The target is a bacterial RES domain-containing protein. The site examined here was an acidic stretch running from a strand through a short helix into a proline-rich loop, with a hydrophobic patch alongside.

Target sequence: MPTAWRLLKTKFAHDAFSGEGARLYGGRWNSSGTAMVYLGESVSLCALEVLVHLQATAPLDAYSLIRVDYDSSYMADVDQTALPPEWADSPPPAEVQQIGDSWVAGSAGLLLRVPSAIVPAESNILLNPKHPDFGTLRISAPVRFRFDPRLFK

Starting nanobody (VHH): EVQLVESGGGVVQPGRSLRLSCAASGFTLSRYKMHWVRQAPGKGLEWIGNIHHSGSTDYNPSLKSLVTISRDDSTNTLYLQMNSLRAEDTAIYYCARSPYIKSHSVSSFAYWGKGTLVTVSS

The two are predicted to dock like this:
């Protein structure tokens, strides 16, 4: 079974797979109102995704890492060549958010591989938390994750 | 609303060339990956090729030497140039807009034109 990862603040680890944060605030691949869980294909990519939002100082909060094992038959892929050229912009374009909104609303799949705006040669994974096949995921207990202090000078 | 209208079909003699047009409305054509697809009588859909938003193109290997896809951004129009036409090129030709999510079937494209008939006949 291939593996995906979720890295988040420990205080939110009990709610890591509800999609509530994305539903409230939106993300690159969903607008406010759509529940979505964002995973990374690697722990290092997960860490980079958190780091781009941190200031130069070390984070005060503890972080937890969660392993997600999945059946690859549930994974679909965004075609990066079909995306608008602005897909990686900040703030995220509404057209890109609507891709995830439509994917969730249509219950089209459990997992969707998308390019990372930070490292476009690598991928993040969207998880529809309301998909009927959610129960096929093997989700680990959270494990403490510590950023290397040399990342913060 | 999104519309695609193909034109330029008709009866042509073998060995001749033909250029098909696809007028797009309701969206800016150059912002999307666009495809040409054909369906011969009694056959399934056959992918001809695409053009990316960047302008780069990919073609069905069996047709690569016979076809060229281009677009004119000022008229929001997609083109298919076909050369050295043969009887087996008789088909309804469609333009289509690519879905965002990869699929193994051309039938999953998001928007389709109504098609234009090309008949290659002596």
């Amino acid at each position: 079974m291939p593996t995906a990862w979720r890295l988040l603040k420990t205080k939110f680890a009990h709610d890591a797979f509800s999609g509530e944060g994305a539903r409230l605030y939106g993300g690159r691949w969903n607008s406010s109102g759509t529940a979505m869980v964002y995973l990374g294909e690697s722990v290092s990519l997960c860490a980079l995704e958190v780091l781009v939002h941190l200031q130069a100082t070390a984070p005060l909060d503890a972080y937890s890492l969660i392993r997600v094992d999945y059946d690859s038959s549930y994974m679909a892929d965004v075609d990066q060549t079909a995306l608008p050229p602005e897909w990686a912009d900040s703030p995220p374009p509404a057209e890109v958010q609507q891709i995830g909104d439509s994917w969730v609303a249509g219950s089209a799949g459990l997992l969707l591989r998308v390019p990372s705006a930070i490292v476009p040669a690598e991928s993040n994974i969207l998880l529809n938390p309301k998909h009927p096949d959610f129960g096929t995921l093997r989700i680990s207990a959270p494990v403490r994750f510590r950023f290397d202090p040399r990342l913060f000078k | 609303e999104v519309q695609l209208v193909e034109s330029g079909g008709g009866v042509v003699q073998p060995g001749r060339s033909l250029r098909l047009s696809c007028a797009a409305s309701g969206f800016t054509l150059s912002r999307y990956k666009m495809h040409w697809v054909r369906q011969a009588p009694g056959k399934g859909l056959e992918w001809i090729g695409n053009i990316h938003h960047s302008g780069s193109t990919d073609y069905n290997p069996s047709l690569k030497s016979l076809v060229t896809i281009s677009r004119d951004d000022s008229t929001n129009t997609l083109y298919l140039q076909m050369n050295s036409l043969r009887a087996e090129d008789t088909a309804i030709y469609y333009c289509a807009r690519s879905p965002y999510i990869k699929s193994h079937s051309v039938s999953s494209f998001a928007y389709w034109g109504k098609g234009t008939l090309v008949t290659v006949s002596s």

Every structure and binding outcome here was computed, and none was measured. Numbering is sequential along each chain, without an antibody scheme, and residues belong to the nanobody unless assigned to the target. Each mutant was built on and compared with the template, the best design up to that point.

## Mutant 1: Lys102→Thr

Lys102, in CDR3, made a backbone-to-backbone hydrogen bond with target Asp77 and lay against target Asp77, Val78 and Asp79. With threonine, predicted affinity decreased sharply. No reliable pose emerged, possibly because this acidic stretch suits a long, positive side chain better than a short, neutral one.

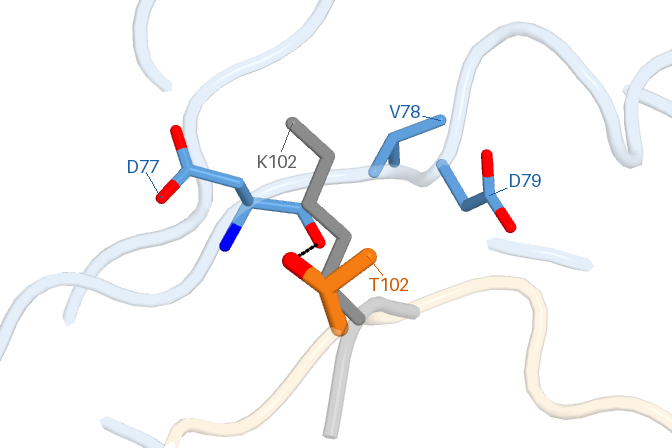
Lys102→Thr, with the old side chain gray, the new one orange, and target Asp77, Val78 and Asp79 blue. Here and below, any dashes link polar atoms that lie close in one sampled model; some don't hold up in repeat predictions, and the text doesn't count them.

## Mutant 2: Tyr32→Lys/His53→Asp/Pro99→Ile

Tyr32 in CDR1 hydrogen-bonded to target Glu95, while His53 in CDR2 and Pro99 in CDR3 grazed target Thr81 and Ala82, respectively. The mutant scored far below the template and could not be placed with confidence. Aspartate may have been unwelcome near an acidic surface, but the three effects were inseparable.

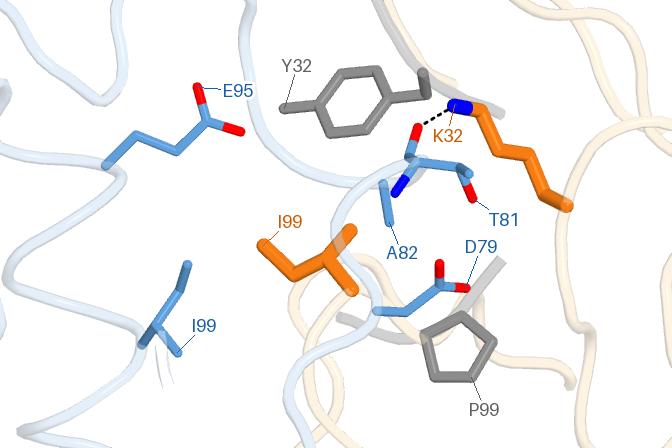
Pro99→Ile and Tyr32→Lys, with target Asp79, Ala82 and Glu95.

## Mutant 3: Lys33→Tyr/Tyr100→Arg/Ile101→Tyr

Lys33 in CDR1 formed a salt bridge with target Asp79 and a hydrogen bond to target Thr81. In CDR3, Tyr100 paired backbones with target Asp79, hydrogen-bonded to target Glu95 and rested against target Glu95 and Ile99, while Ile101 sat on target Trp103 and Leu112. Replacing all three brought a large predicted loss. The binding mode became uncertain, plausibly because a charge pair and hydrophobic packing were disturbed together.

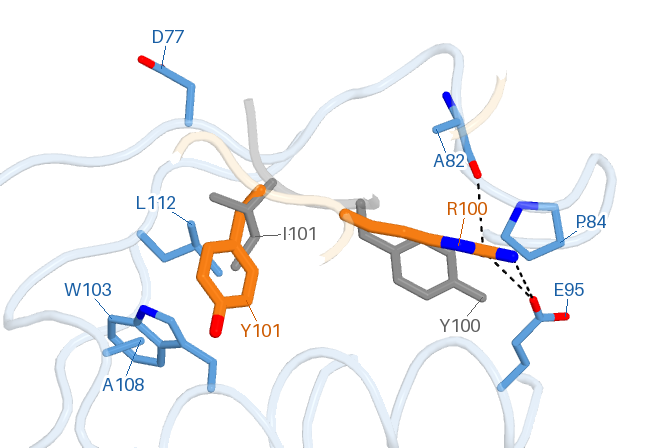
Tyr100→Arg and Ile101→Tyr, with target Glu95, Trp103 and Leu112.

## Mutant 4: Lys33→Leu/Tyr100→Pro/Lys102→Phe

All three original residues contacted target Asp79, through a salt bridge, a backbone hydrogen bond and packing, respectively. The combination was predicted to be strongly deleterious, leaving no dependable pose. Two positive charges were gone, and proline lacks an amide hydrogen for backbone pairing; either could have contributed.

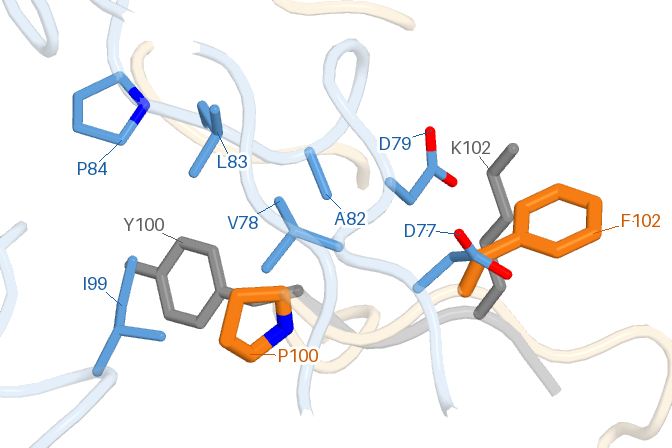
Tyr100→Pro and Lys102→Phe, with target Asp77, Asp79 and Ile99.

## Mutant 5: Lys33→His

This substitution changed only the lysine linking target Asp79 and Thr81. The mutant was predicted to bind more weakly, and its placement was uncertain. Histidine, shorter and mostly neutral, probably could not sustain the salt bridge. The starting design remained the template.

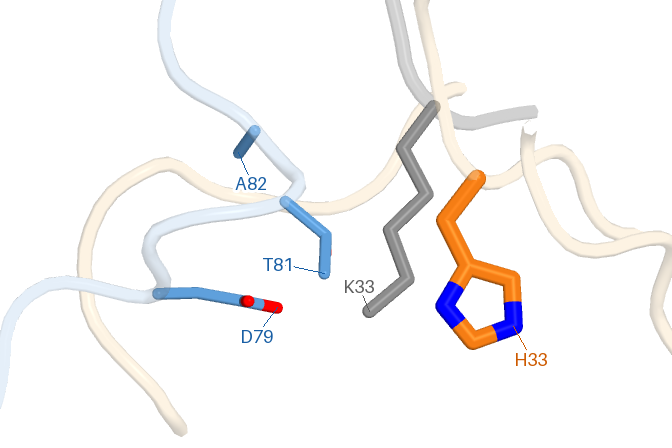
Lys33→His, with target Asp79, Thr81 and Ala82.

## Mutant 6: Tyr32→Gly/His52→Tyr/His53→Tyr

Tyr32 supplied a hydrogen bond to target Glu95, whereas both CDR2 histidines only brushed target Thr81. Predicted affinity increased, and this mutant became the template. Tyr52 now packed against target Thr81, and Tyr53 against target Pro85. Gly32 scarcely reached target Ala82, but Lys33 and Tyr100 settled onto that residue, with Tyr100 giving up its packing on target Glu95. Fuller CDR2 contact may have outweighed the lost hydrogen bond.

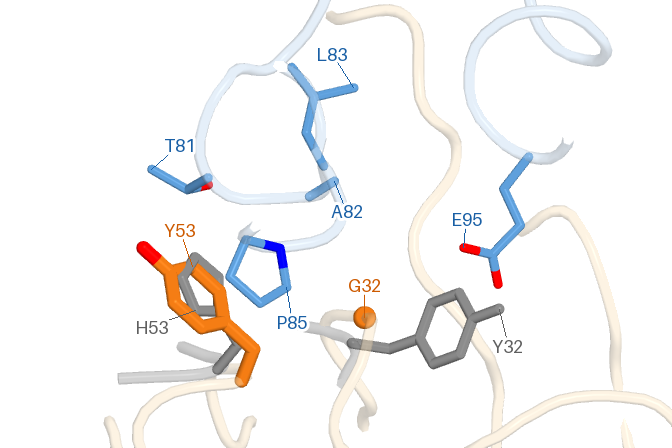
Tyr32→Gly and His53→Tyr, with target Thr81, Ala82, Pro85 and Glu95.

## Mutant 7: Tyr53→His

Tyr53 lay against target Pro85. Restoring histidine gave a predicted gain and was carried forward. His53 packed on the same proline, so the contacts did not explain the difference, although the previous gain evidently had not required tyrosine here.

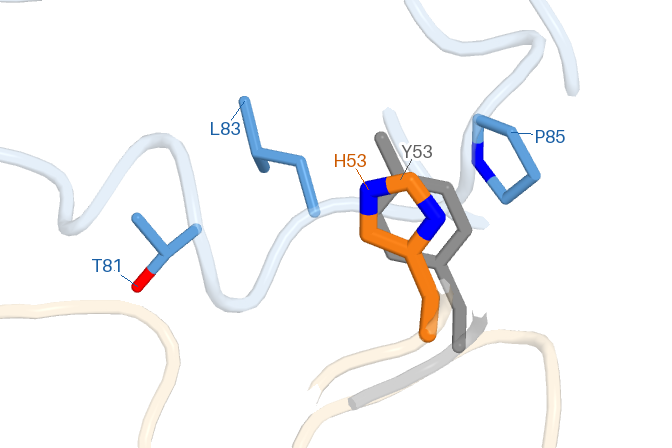
Tyr53→His, with target Thr81, Leu83 and Pro85.

## Mutant 8: Gly32→Tyr/Pro99→Ser/His104→Lys

Gly32 lightly touched target Ala82, Pro99 skimmed target Asp79 and Ala82, and His104 in CDR3 had no consistent partner. This mutant scored below the template. Tyr32 hydrogen-bonded to and packed against target Glu95, Ser99 kept the light contacts, and Lys104 stayed unengaged. These contacts did not account for the loss; perhaps removing proline loosened CDR3.

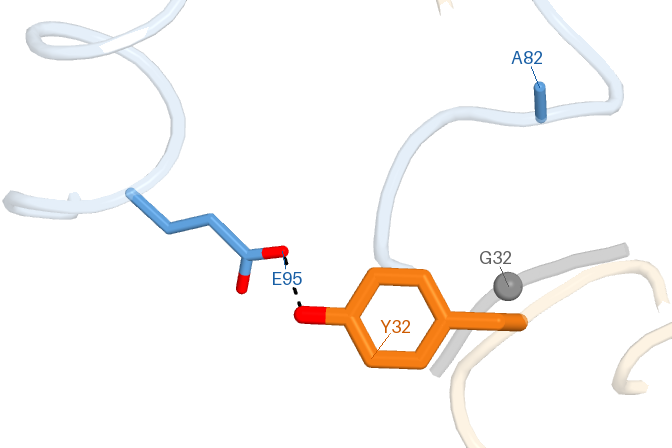
Gly32→Tyr, with target Ala82 and Glu95.

## Mutant 9: Tyr52→His/His53→Ile/Ile101→Lys

Tyr52 and His53 rested on target Thr81 and Pro85, and Ile101 covered target Trp103 and Leu112. A large predicted loss followed, with no trustworthy pose. Placing a charge on the hydrophobic patch was a likely cost, though the CDR2 substitutions may have added to it.

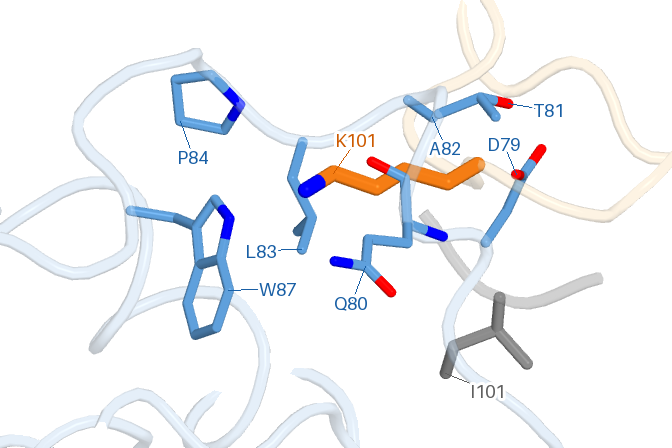
Ile101→Lys, with the mutant laid onto the template's pose and target Asp79, Ala82 and Trp87 among the residues drawn.

## Mutant 10: His104→Lys

His104 made no persistent contact with the target. On its own, the substitution was predicted to be neutral, and it was not kept. Lysine found no partner either, suggesting that positive charge needs the right placement to help, and that the loss in mutant 8 involved its other substitutions.

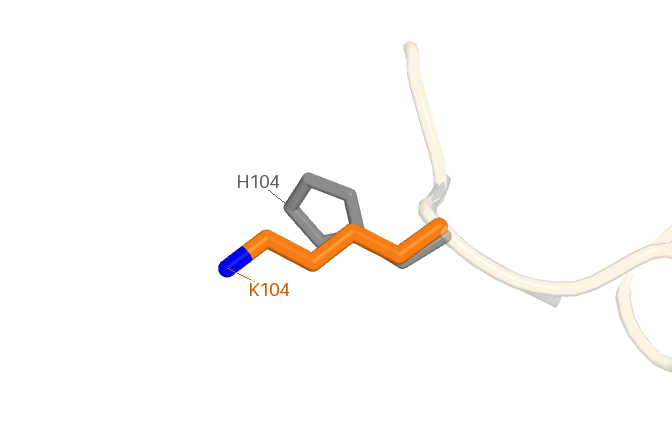
His104→Lys, with no target residue near enough to be drawn.

## Mutant 11: Tyr52→His

Tyr52 packed against target Thr81. Predicted affinity decreased on returning to histidine, even though His52 still met that threonine. The larger tyrosine ring probably covered it better, which supported a role for Tyr52 in mutant 6.

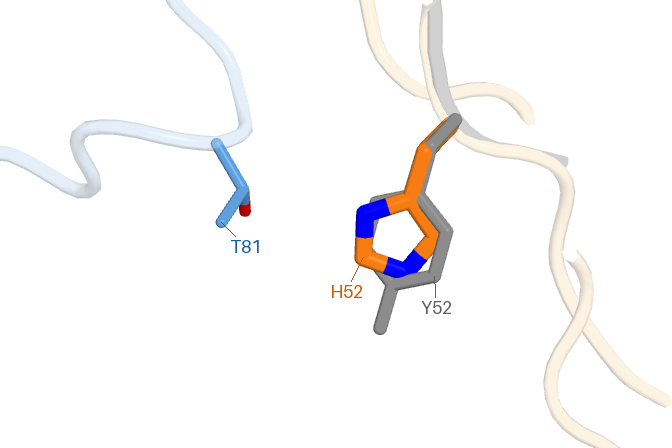
Tyr52→His, with target Thr81.

## Mutant 12: Ile101→Tyr

Ile101 occupied the patch formed by target Trp103 and Leu112. With tyrosine there, the nanobody was predicted to bind far more weakly and could not be reliably positioned. The patch seemed to prefer a compact aliphatic group to a bulky ring with a polar tip, which may also have mattered in mutant 3.

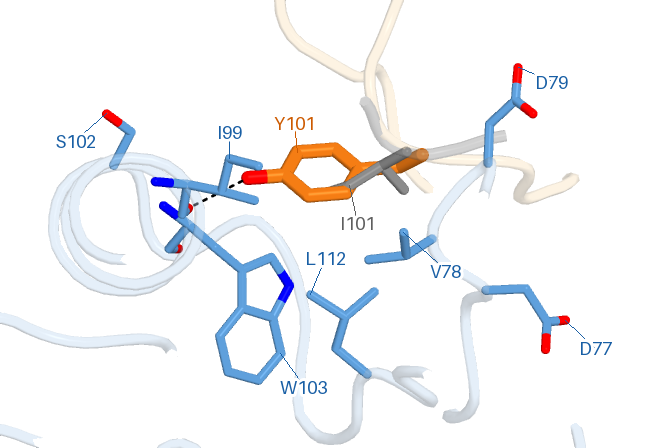
Ile101→Tyr, with target Ile99, Trp103 and Leu112.

## Mutant 13: Lys33→Asn/His53→Trp/Ser98→Phe

Lys33 engaged target Asp79 and Thr81, His53 lay on target Pro85, and Ser98 in CDR3 just reached target Ala82. Together the substitutions were predicted to be highly deleterious, and no convincing complex resulted. Losing the lysine's charge was a plausible cause, as in mutant 5, but two bulky rings could also have crowded the interface.

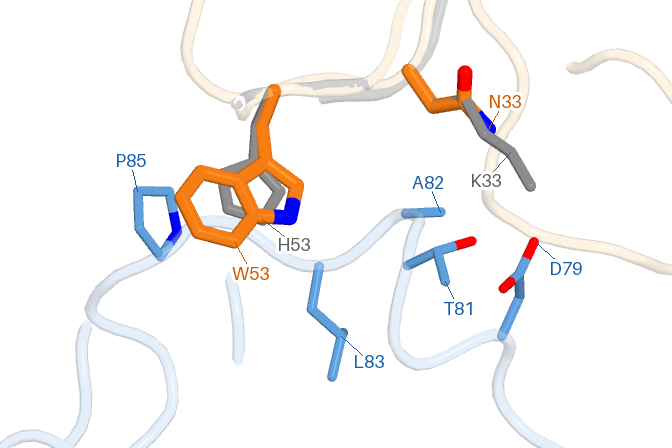
His53→Trp and Lys33→Asn, with the mutant laid onto the template's pose beside target Asp79, Thr81 and Pro85.

## Mutant 14: Gly32→Tyr/Val106→Gly/Ser107→Leu

Gly32 made only glancing contact with target Ala82, and Val106 and Ser107 in CDR3 had no steady partners. The mutant scored above the template and replaced it. Tyr32 hydrogen-bonded to and packed against target Glu95, while Tyr100 lost its packing on target Ala82, as did Lys102 on target Val78. Gly106 and Leu107 made no lasting target contact but may have altered the loop's shape. Since Tyr32 also appeared in the lower-scoring mutant 8, it could not be given sole credit.

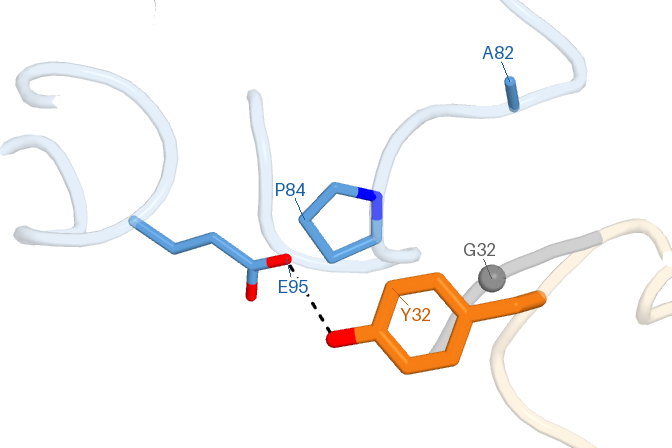
Gly32→Tyr, with target Ala82, Pro84 and Glu95.

## Mutant 15: Arg31→Tyr/Tyr32→Val/Lys102→Asn

Arg31 in CDR1 leaned on target Pro85 and formed a salt bridge with target Glu86. Tyr32 engaged target Glu95, and Lys102 ran along target Asp77 and Asp79. Predicted affinity decreased steeply, and the pose was unresolved. The likely problem was replacing partners for several of the site's carboxylates at once.

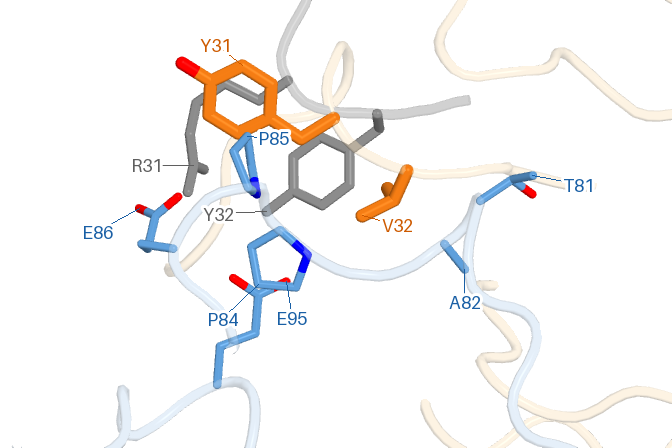
Arg31→Tyr and Tyr32→Val, with target Pro85, Glu86 and Glu95.

## Mutant 16: Tyr52→His/Tyr100→Asn/Lys102→His

Tyr52 covered target Thr81, while Tyr100 and Lys102 paired with the backbone of target Asp79 and Asp77. This combination scored far below the template, without a credible pose. His52 had already been unfavorable alone, and losing the Tyr100 ring and Lys102 charge probably compounded the cost.

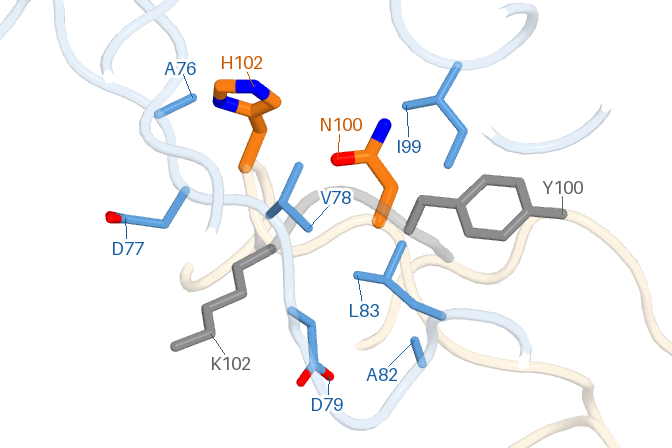
Tyr100→Asn and Lys102→His, with the mutant laid onto the template's pose beside target Asp77, Asp79 and Ile99.

## Mutant 17: Lys102→Thr

In this template, Lys102 still paired backbones with target Asp77 and packed along target Asp77 and Asp79. Threonine again produced a large predicted loss, this time with an interpretable pose. Thr102 kept the backbone pairing and the contact with target Asp79, and added a hydrogen bond to the backbone of target Asp77, but no longer packed on that residue. Tyr100 gained packing on target Ala82 and Leu83. These additions apparently could not make up for lysine's reach and charge.

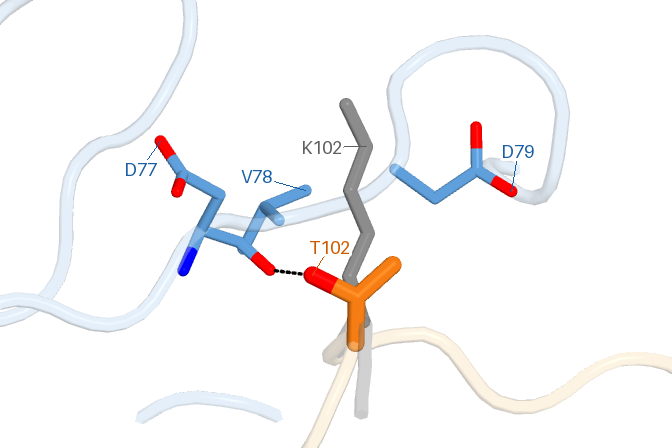
Lys102→Thr, with target Asp77, Val78 and Asp79.

## The resulting design

Mutant 14 was the best overall and was predicted to bind far more tightly than the start, from which it differed by His52→Tyr/Val106→Gly/Ser107→Leu. Its interface, modelled with moderate confidence, also included a salt bridge from Arg97 in CDR3 to target Glu95.

Final sequence: EVQLVESGGGVVQPGRSLRLSCAASGFTLSRYKMHWVRQAPGKGLEWIGNIYHSGSTDYNPSLKSLVTISRDDSTNTLYLQMNSLRAEDTAIYYCARSPYIKSHSGLSFAYWGKGTLVTVSS

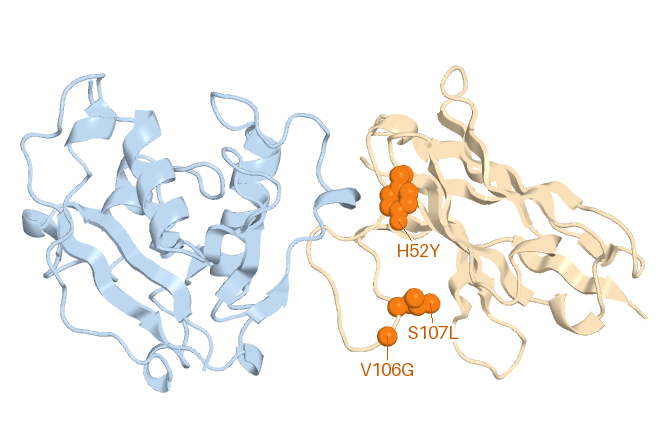
The final complex, with the target pale blue, the nanobody pale orange and side chains that differ from the start as orange spheres.

## What this target wants

The predictions favored a CDR3 that paired its backbone with target Asp77 and Asp79, supported by well-placed positive charges and compact hydrophobic packing. Single substitutions gave the clearest support to Lys33 and Lys102 beside those aspartates, Ile101 on target Trp103 and Leu112, Tyr52 over target Thr81, and histidine rather than tyrosine at 53 against target Pro85. Arg31 at target Glu86, with Tyr32, Arg97 and Tyr100 around target Glu95, completed the interface, though their contributions were never isolated.

The predictions disfavored shorter, neutral replacements for either lysine and a bulky polar ring at 101, and they gave no reward for an extra positive charge at 104, away from the contact surface.